Substitutions in a minibinder against a RES family NAD+ phosphorylase

Our target was a RES family NAD+ phosphorylase from Rhodospirillales.

The target sequence: MALPPEYRGYRLESAFRVTRRPHADLSGEGARRVGGRWNSPGRPAVYLAESRALAVLEVLAHLDLDAQLVPADYVIMAVDFSAIEDVSGWMEDGPSLPPSDAACRAVGDAFLGSGRTFVLRLPSILVPRASNFLINPTHPLIAHVRIEPLEPFAFDRRLLRK

The starting binder: DDDDDDDDGDDDERAEAIKEYIPKIEKLIDKTTRLLRILRKMLNNSKMSPAKKRKYRTMRAQVFHLQYSLYKKLAELEEEADDADDD

In silico complex, binder last:
């Protein structure tokens, strides 16, 4: 069944994740083991943000204000979709309203369980009108996605406290 | 005909959720302000390559737009919270 083209003019070329270096891959193993905001444990999933700025902000929102041992190995992982000319045809749009935690997991679980599409576009819970993406790493299109060279990003302690 | 509106339990629950959400947005605005300051300092470093400068300029613009969206959302939530309290 073809989905209605609700997102005219949007093209996914790149998406971003800020994470620690050992987790900077497309395996989705962390999401499989412990789940995430949009998925229950059991299936791998990759969480990406629409921009480097949003990816950084997502991490900043979760860092403890009193943390003195912020890991130094954070990187920006830029994921390149440009080799997939029709990625928008393999993309679904999630709900436009923020669901409850359980509703969020149900949405992502249905997407991952169906295996029908590759990318689920989701609202950022933090920033209105900004989007995150959930990637199904078991979908065959994963073979055409590339990780660009990792960009070290050091969180300045003045950014985390004050 | 003006039925089905006042003192709904959903309205009270929404008003309390809004009041809990406002401080979280305010905290994020503060963090974006600090991030903008850090990016400004990095961009003033004359030893950064032109390609890296372009990347950080783009990121600064993105943070500014995200902060603007947060300010707009905060204003909407504060107005909604004030309406819920004005009886």
């Amino acid at each position: 069944m073809a989905l209605p083209p609700e997102y005219r003019g949007y093209r996914l070329e790149s998406a971003f994740r800020v994470t620690r270096r050992p987790h900077a891959d497309l395996s989705g193993e962390g999401a499989r083991r412990v789940g995430g905001r949009w998925n229950s444990p059991g299936r791998p999933a990759v969480y990406l943000a629409e921009s480097r700025a949003l990816a950084v902000l997502e991490v900043l929102a979760h860092l403890d204000l009193d943390a003195q041992l912020v890991p130094a190995d954070y990187v920006i992982m830029a994921v390149d979709f440009s080799a997939i000319e029709d990625v928008s045809g393999w993309m679904e749009d999630g709900p436009s309203l923020p669901p409850s935690d359980a509703a969020c997991r149900a949405v992502g679980d249905a997407f991952l369980g169906s295996g029908r599409t590759f990318v689920l576009r989701l609202p950022s819970i933090l920033v209105p009108r900004a989007s995150n993406f959930l990637i199904n790493p078991t979908h065959p299109l994963i073979a055409h996605v590339r990780i660009e060279p990792l960009e070290p990003f050091a969180f300045d302690r003045r950014l985390l406290r004050k | 005909d003006d039925d089905d509106d006042d003192d709904d339990g959903d309205d009270d629950e929404r008003a309390e959720a809004i009041k809990e959400y406002i401080p979280k947005i305010e905290k994020l605005i503060d963090k974006t302000t600090r991030l903008l300051r850090i990016l400004r300092k990095m961009l003033n470093n004359s030893k950064m390559s032109p390609a890296k400068k372009r990347k950080y300029r783009t990121m600064r613009a993105q943070v500014f737009h995200l902060q603007y969206s947060l300010y707009k959302k905060l204003a909407e939530l504060e107005e909604e919270a004030d309406d819920a309290d004005d009886d």

Every structure here was computed, and every binding outcome was predicted from those models rather than measured.

In the first round, L35F/L70Y ranked far worse than the starting design. The binder's Leu35, on helix 1, had rested against target Leu159, and its Leu70, on helix 2, against target Val127. Aromatic rings may have been too bulky for those spots, but the variant could not be placed reliably on the target.

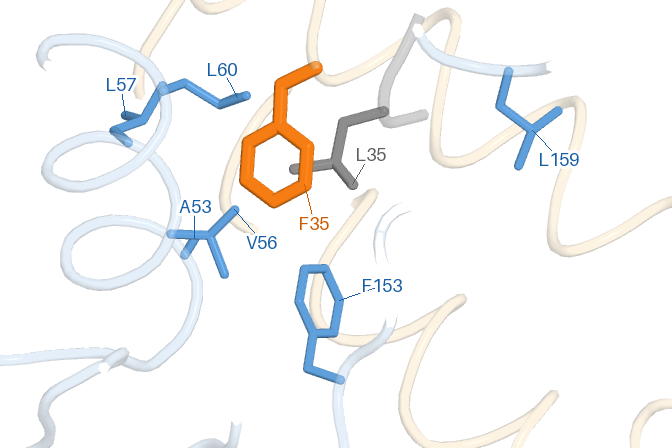
Binder substitution L35F, with the old side chain in gray, the new one in orange, and target residues including Leu60, Phe153 and Leu159 in blue. Throughout, dashed lines are the polar contacts of just the one model drawn; the discussion ignores those that don't recur across predictions.

Next, L35I/K73E was predicted to impair binding severely. It gave binder position 35 a differently branched side chain and reversed the charge of Lys73, which had touched target Pro128. No trustworthy complex emerged, and either change could have been responsible.

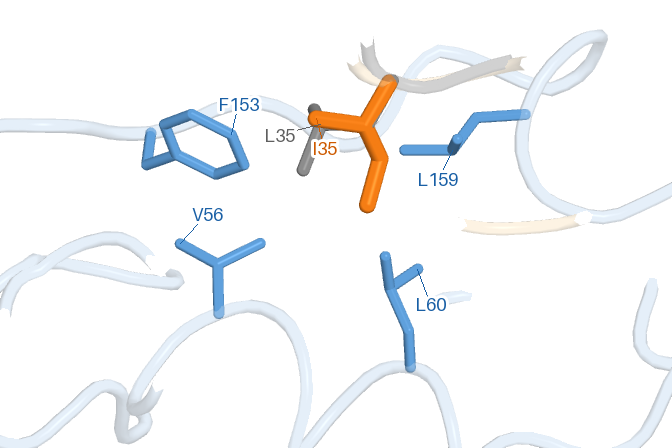
L35I laid onto the earlier design's pose, near target Val56, Leu60, Phe153 and Leu159.

Round three, K27Y/L66F, gave a poorer predicted binder. The new Tyr27 hydrogen-bonded to the backbone of target Ala61. However, binder residue 66 traded target Ala53 and Leu54 for Leu57, and binder Lys73 left target Pro128. Perhaps the ring unsettled helix 2 enough to outweigh the gains along helix 1.

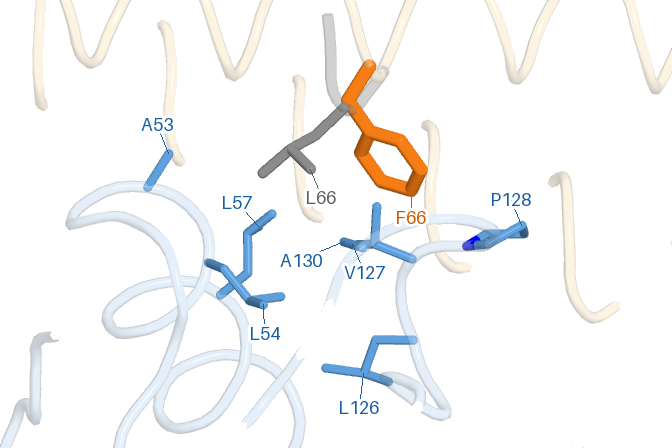
L66F among target Ala53, Leu54, Leu57 and Val127.

M59I/S69W was predicted to destabilize the complex greatly. Binder Met59 had nestled among target Ala53, Val56 and Phe153, while binder Ser69 had only grazed target Val127 and Pro128. Losing methionine's reach or adding tryptophan's bulk might explain this, though the model was too uncertain to tell.

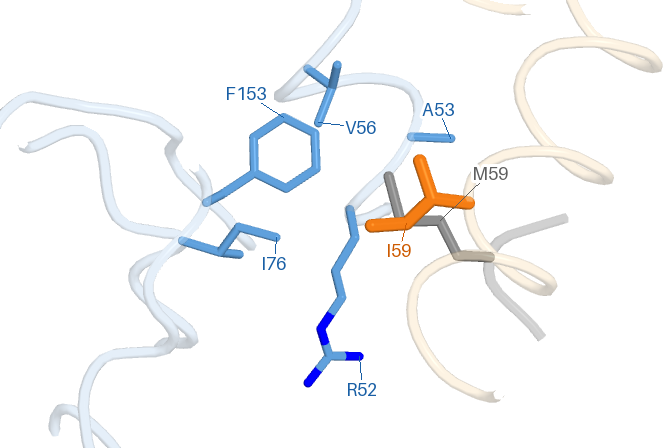
M59I beside target Ala53, Val56 and Phe153.

In round five, M59W/Q62L also ranked far worse. A large, rigid ring replaced the binder's flexible Met59, and leucine replaced its polar Gln62, which had lain against target Ser51. Again there was no dependable arrangement from which to read new contacts.

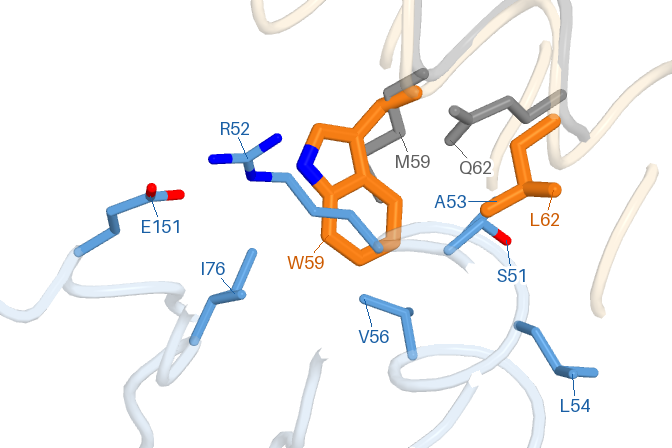
M59W/Q62L superimposed on the earlier design's pose, with target Ser51, Arg52, Ala53 and Val56.

Y21L/I38T was predicted to be harmless, ranking about level with the start. Binder position 21 lost its hydrogen bond to the backbone of target Ile125, and Thr38 kept target Leu159 but lost Asp156. New contacts from binder Lys31 and Leu35 may have compensated. The starting design remained the running best.

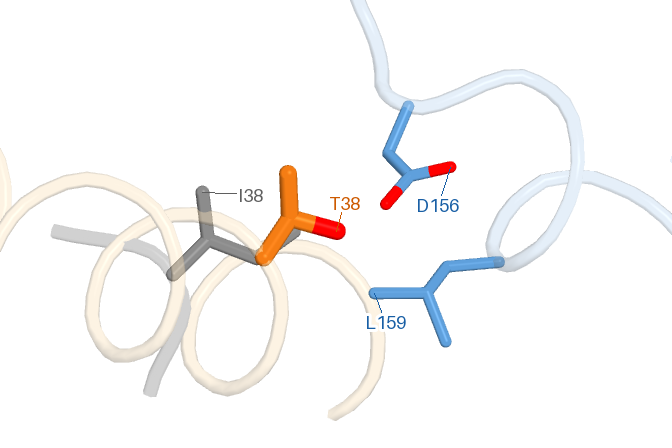
I38T next to target Asp156 and Leu159.

Round seven, K55I/Y56F, was predicted to stabilize the complex greatly. Binder Lys55 had formed a salt bridge with target Glu151, but had also sat near the positive charge of target Arg52. Ile55 kept the packing on that arginine without the repulsion. Binder Tyr56 had made no lasting contact, whereas Phe56 lay against target Glu151 and Phe153.

Notice, too, that binder Lys52 took over the salt bridge, and binder Lys31 gained a hydrogen bond to the backbone of target Ala61. Charge relief and added packing were both plausible causes, and the substitutions were carried forward together as the running best.

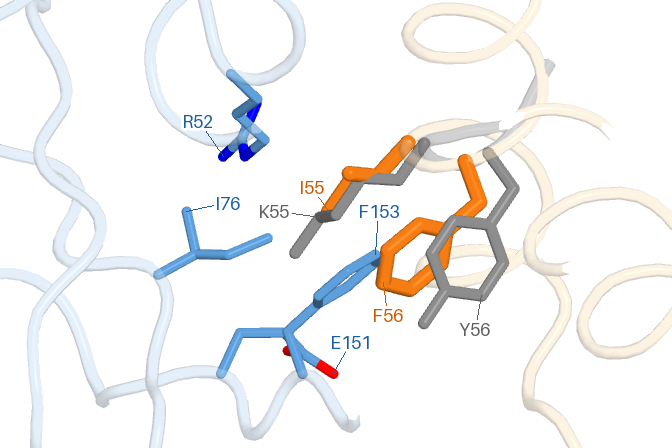
K55I/Y56F with target Arg52, Ile76, Glu151 and Phe153.

Against that design, R34W/L35D was a much poorer predicted binder, with no credible placement. Binder Arg34 had hydrogen-bonded to the backbone of target Leu160, and binder Leu35 had by now settled against target Val56, Leu60 and Phe153. Burying aspartate among such oily neighbours was probably costly, although the tryptophan could also have contributed.

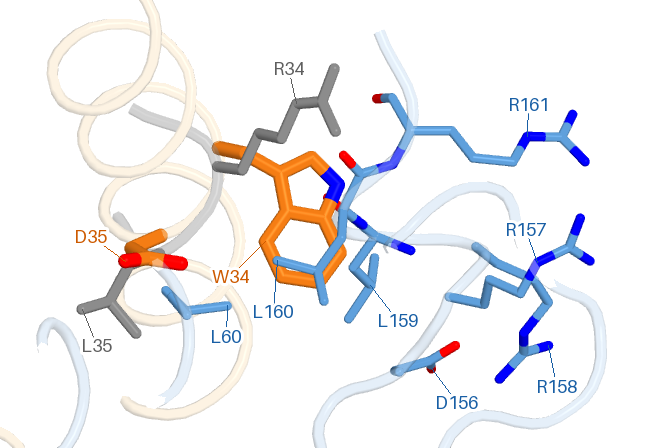
R34W/L35D laid onto the earlier design's pose, near target Leu60, Leu159 and Leu160.

In round nine, D30K/M42I was predicted to be very harmful. Binder Asp30 had made a salt bridge with target Lys162, and binder Met42 had reached target Phe153. Neither replacement held a steady contact, as one might expect from a reversed charge and a shorter side chain.

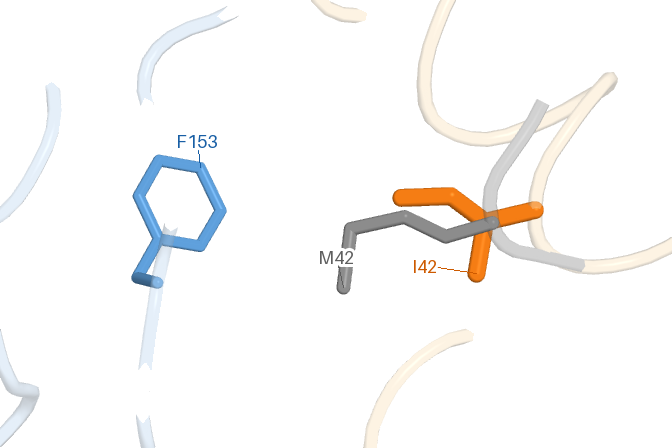
M42I and target Phe153.

K31R/M42H ranked worse than the running best. Binder Arg31 kept hydrogen bonds to the backbone of target Leu60 and Leu63 but lost the one to Ala61. Binder His42 gave up target Phe153 and merely brushed Ala154. Binder Lys52 and Phe56 also parted from target Glu151, and gains elsewhere apparently fell short of these losses.

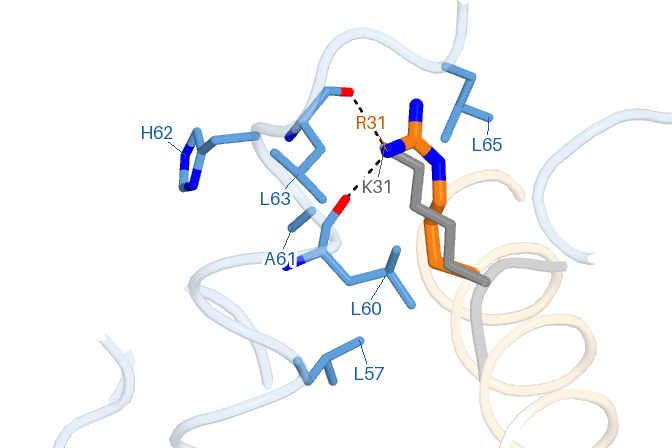
K31R beside target Leu60, Ala61, Leu63 and Leu65.

Round eleven, L28Y/L70F, was predicted to impair binding sharply. Both rings kept the contacts of the leucines they replaced and added target Leu57, with Tyr28 also reaching target Ala61. Yet the hydrogen bond to that alanine and the salt bridge to target Glu151 disappeared. Extra bulk may have disturbed the wider fit.

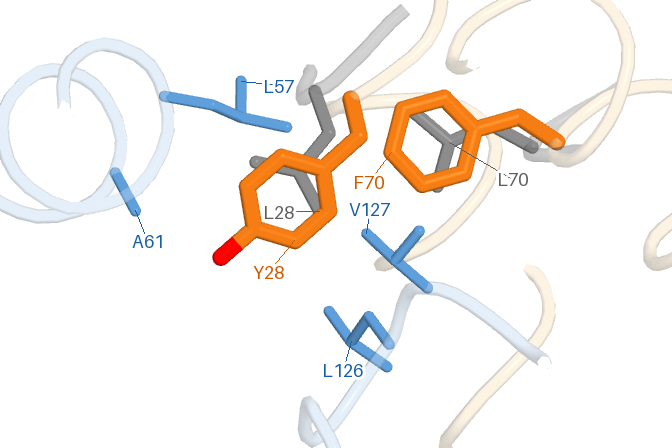
L28Y/L70F with target Leu57, Ala61, Leu126 and Val127.

Then R34K/I38M was predicted to improve binding. Binder Ile38 had touched target Phe153 and Leu159, and the longer, flexible Met38 extended this to Phe155, Asp156 and Leu160. Binder Lys34 still lay against target Leu160 and Lys162, without arginine's backbone hydrogen bond but also without the close approach of like charges.

Broader packing, reduced repulsion or both seemed to outweigh the losses, which included binder Lys31's hydrogen bond to target Ala61 and binder Leu35's contact with target Phe153. The pair joined K55I/Y56F in the running best.

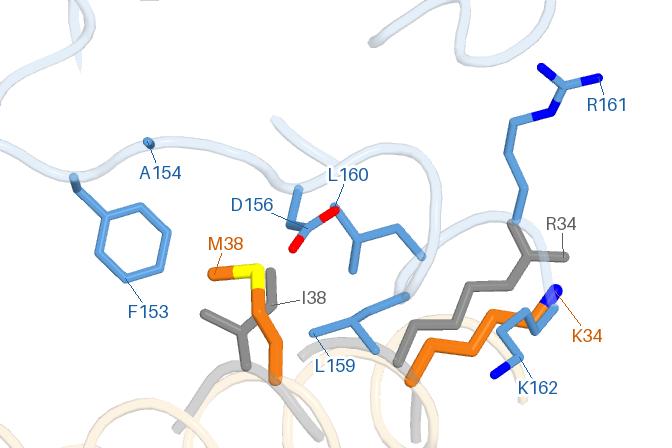
R34K/I38M among target Phe153, Asp156, Leu159, Leu160 and Lys162.

In round thirteen, L28I/K72L ranked about the same and was not kept. Binder Ile28 added target Leu57 to its contact with Leu126, and Leu72 removed a positive charge near target Arg129. Those apparent gains may have been offset when binder Lys31 lost its hydrogen bond to the backbone of target Leu60.

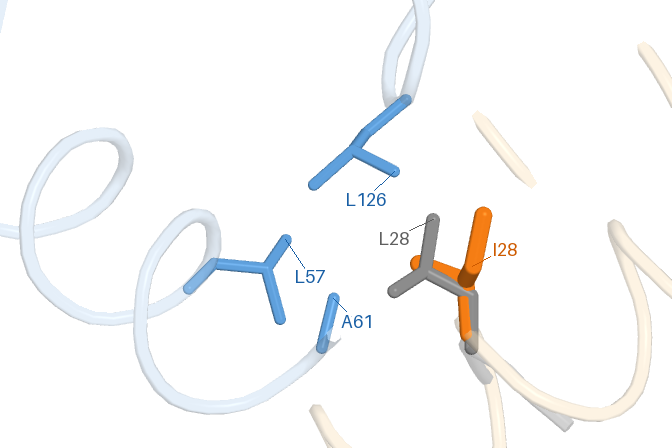
L28I near target Leu57, Ala61 and Leu126.

L35Q/K41E was predicted to be strongly destabilizing and left the binder's position unresolved. Binder Leu35 had rested on target Val56, and binder Lys41 had formed a salt bridge with target Asp156. A polar group at a hydrophobic contact and an acid facing another acid were both likely liabilities.

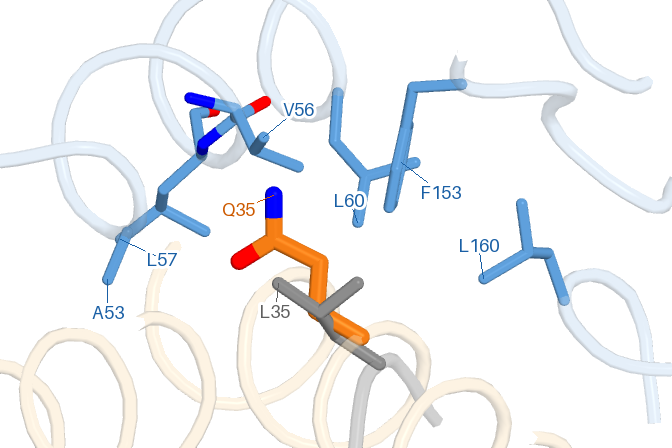
L35Q superimposed on the earlier design's pose, with target Val56, Leu57, Leu60 and Phe153.

Round fifteen, L28I/Q62L, ranked far worse and yielded no reliable complex. Binder Gln62 had hydrogen-bonded to the backbone of target Ala53, which a leucine side chain cannot do. Because L28I had been tolerated alongside K72L, suspicion fell on Q62L, although it was never tried alone.

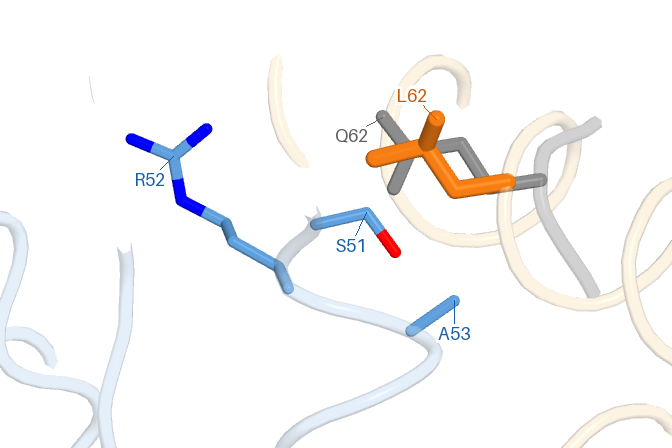
Q62L laid onto the earlier design's pose, beside target Ser51, Arg52 and Ala53.

M38W/L39V was predicted to be harmful. Despite its size, binder Trp38 missed target Phe155 and Leu160, which methionine had reached, and binder Val39 lost leucine's faint contact with target Phe153. Binder Met42 also came away from that phenylalanine. A rigid ring may have followed this surface less well than a flexible chain.

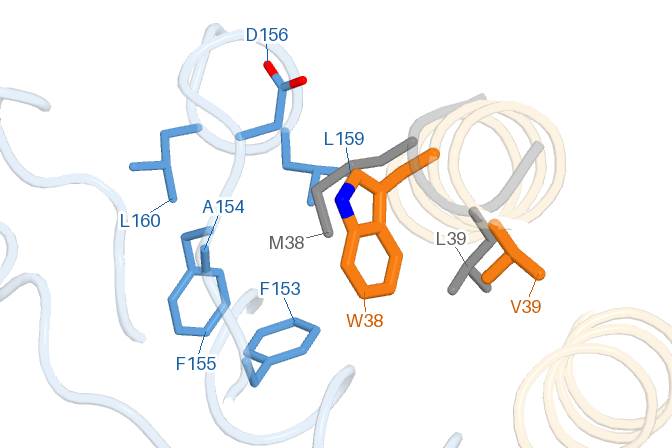
M38W/L39V with target Phe153, Phe155, Asp156, Leu159 and Leu160.

In round seventeen, K52R/M59R gave a far poorer predicted binder that could not be positioned with confidence. Binder residue 52 kept its positive charge, having lain against target Glu151. Position 59, however, gained a charge where methionine had touched target Arg52, Ala53, Val56 and Phe153. Repulsion and charge burial there seemed the likelier explanation.

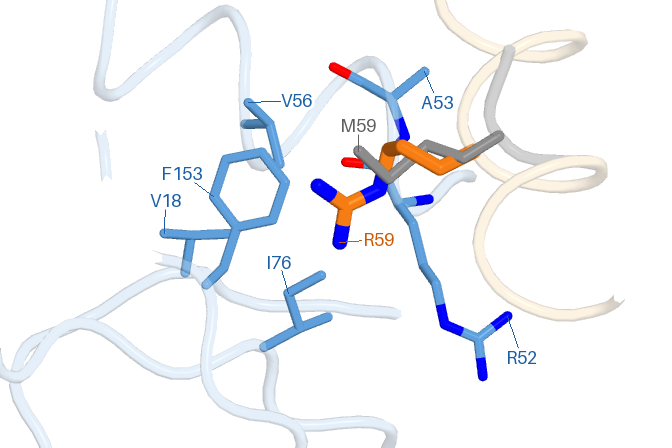
M59R superimposed on the earlier design's pose, among target Arg52, Ala53, Val56 and Phe153.

So the best design overall came from round twelve. It carried R34K/I38M/K55I/Y56F, ranked far better than the start, and had a confidently predicted interface.

Its sequence: DDDDDDDDGDDDERAEAIKEYIPKIEKLIDKTTKLLRMLRKMLNNSKMSPAKKRIFRTMRAQVFHLQYSLYKKLAELEEEADDADDD

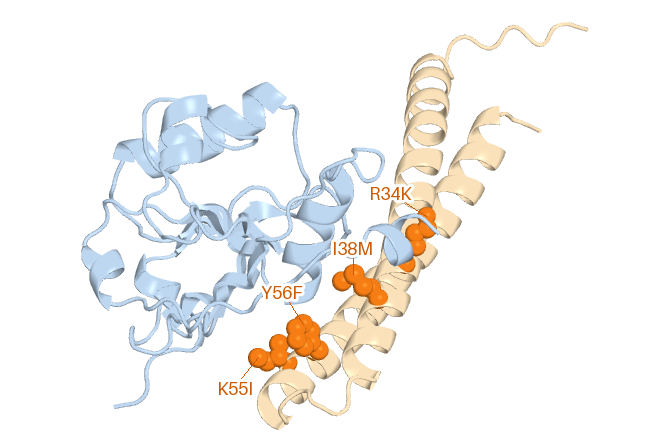
The whole final complex, with the target in pale blue, the binder in pale orange, and side chains that differ from the start as orange spheres.

What, then, did this target want? The predictions favored a hydrophobic face spread across both binder helices. On helix 1, that meant leucine or isoleucine at 28 against target Leu126, leucine at 35 against target Val56, and flexible methionines at 38 and 42 around target Phe153. On helix 2, it meant Ile55 and Phe56 together by target Arg52 and Phe153, Met59 against target Ala53 and Val56, and leucines at 66 and 70 on target Val127.

Around that face, the predictions favored polar side chains with specific partners: binder Lys31 and Gln62 bonding to the target backbone, Lys41 paired with target Asp156, Lys52 beside target Glu151, and Lys34 resting on target Leu160.

Since the substitutions always came in pairs, the lessons about single positions remained inferences. With that caution, the predictions favored avoiding aromatic rings at binder positions 28, 35, 38, 59, 66 and 70, polar or charged groups at 35 and 59, isoleucine at 35, 42 and 59, leucine at 62, and charge reversals at 30, 41 and 73.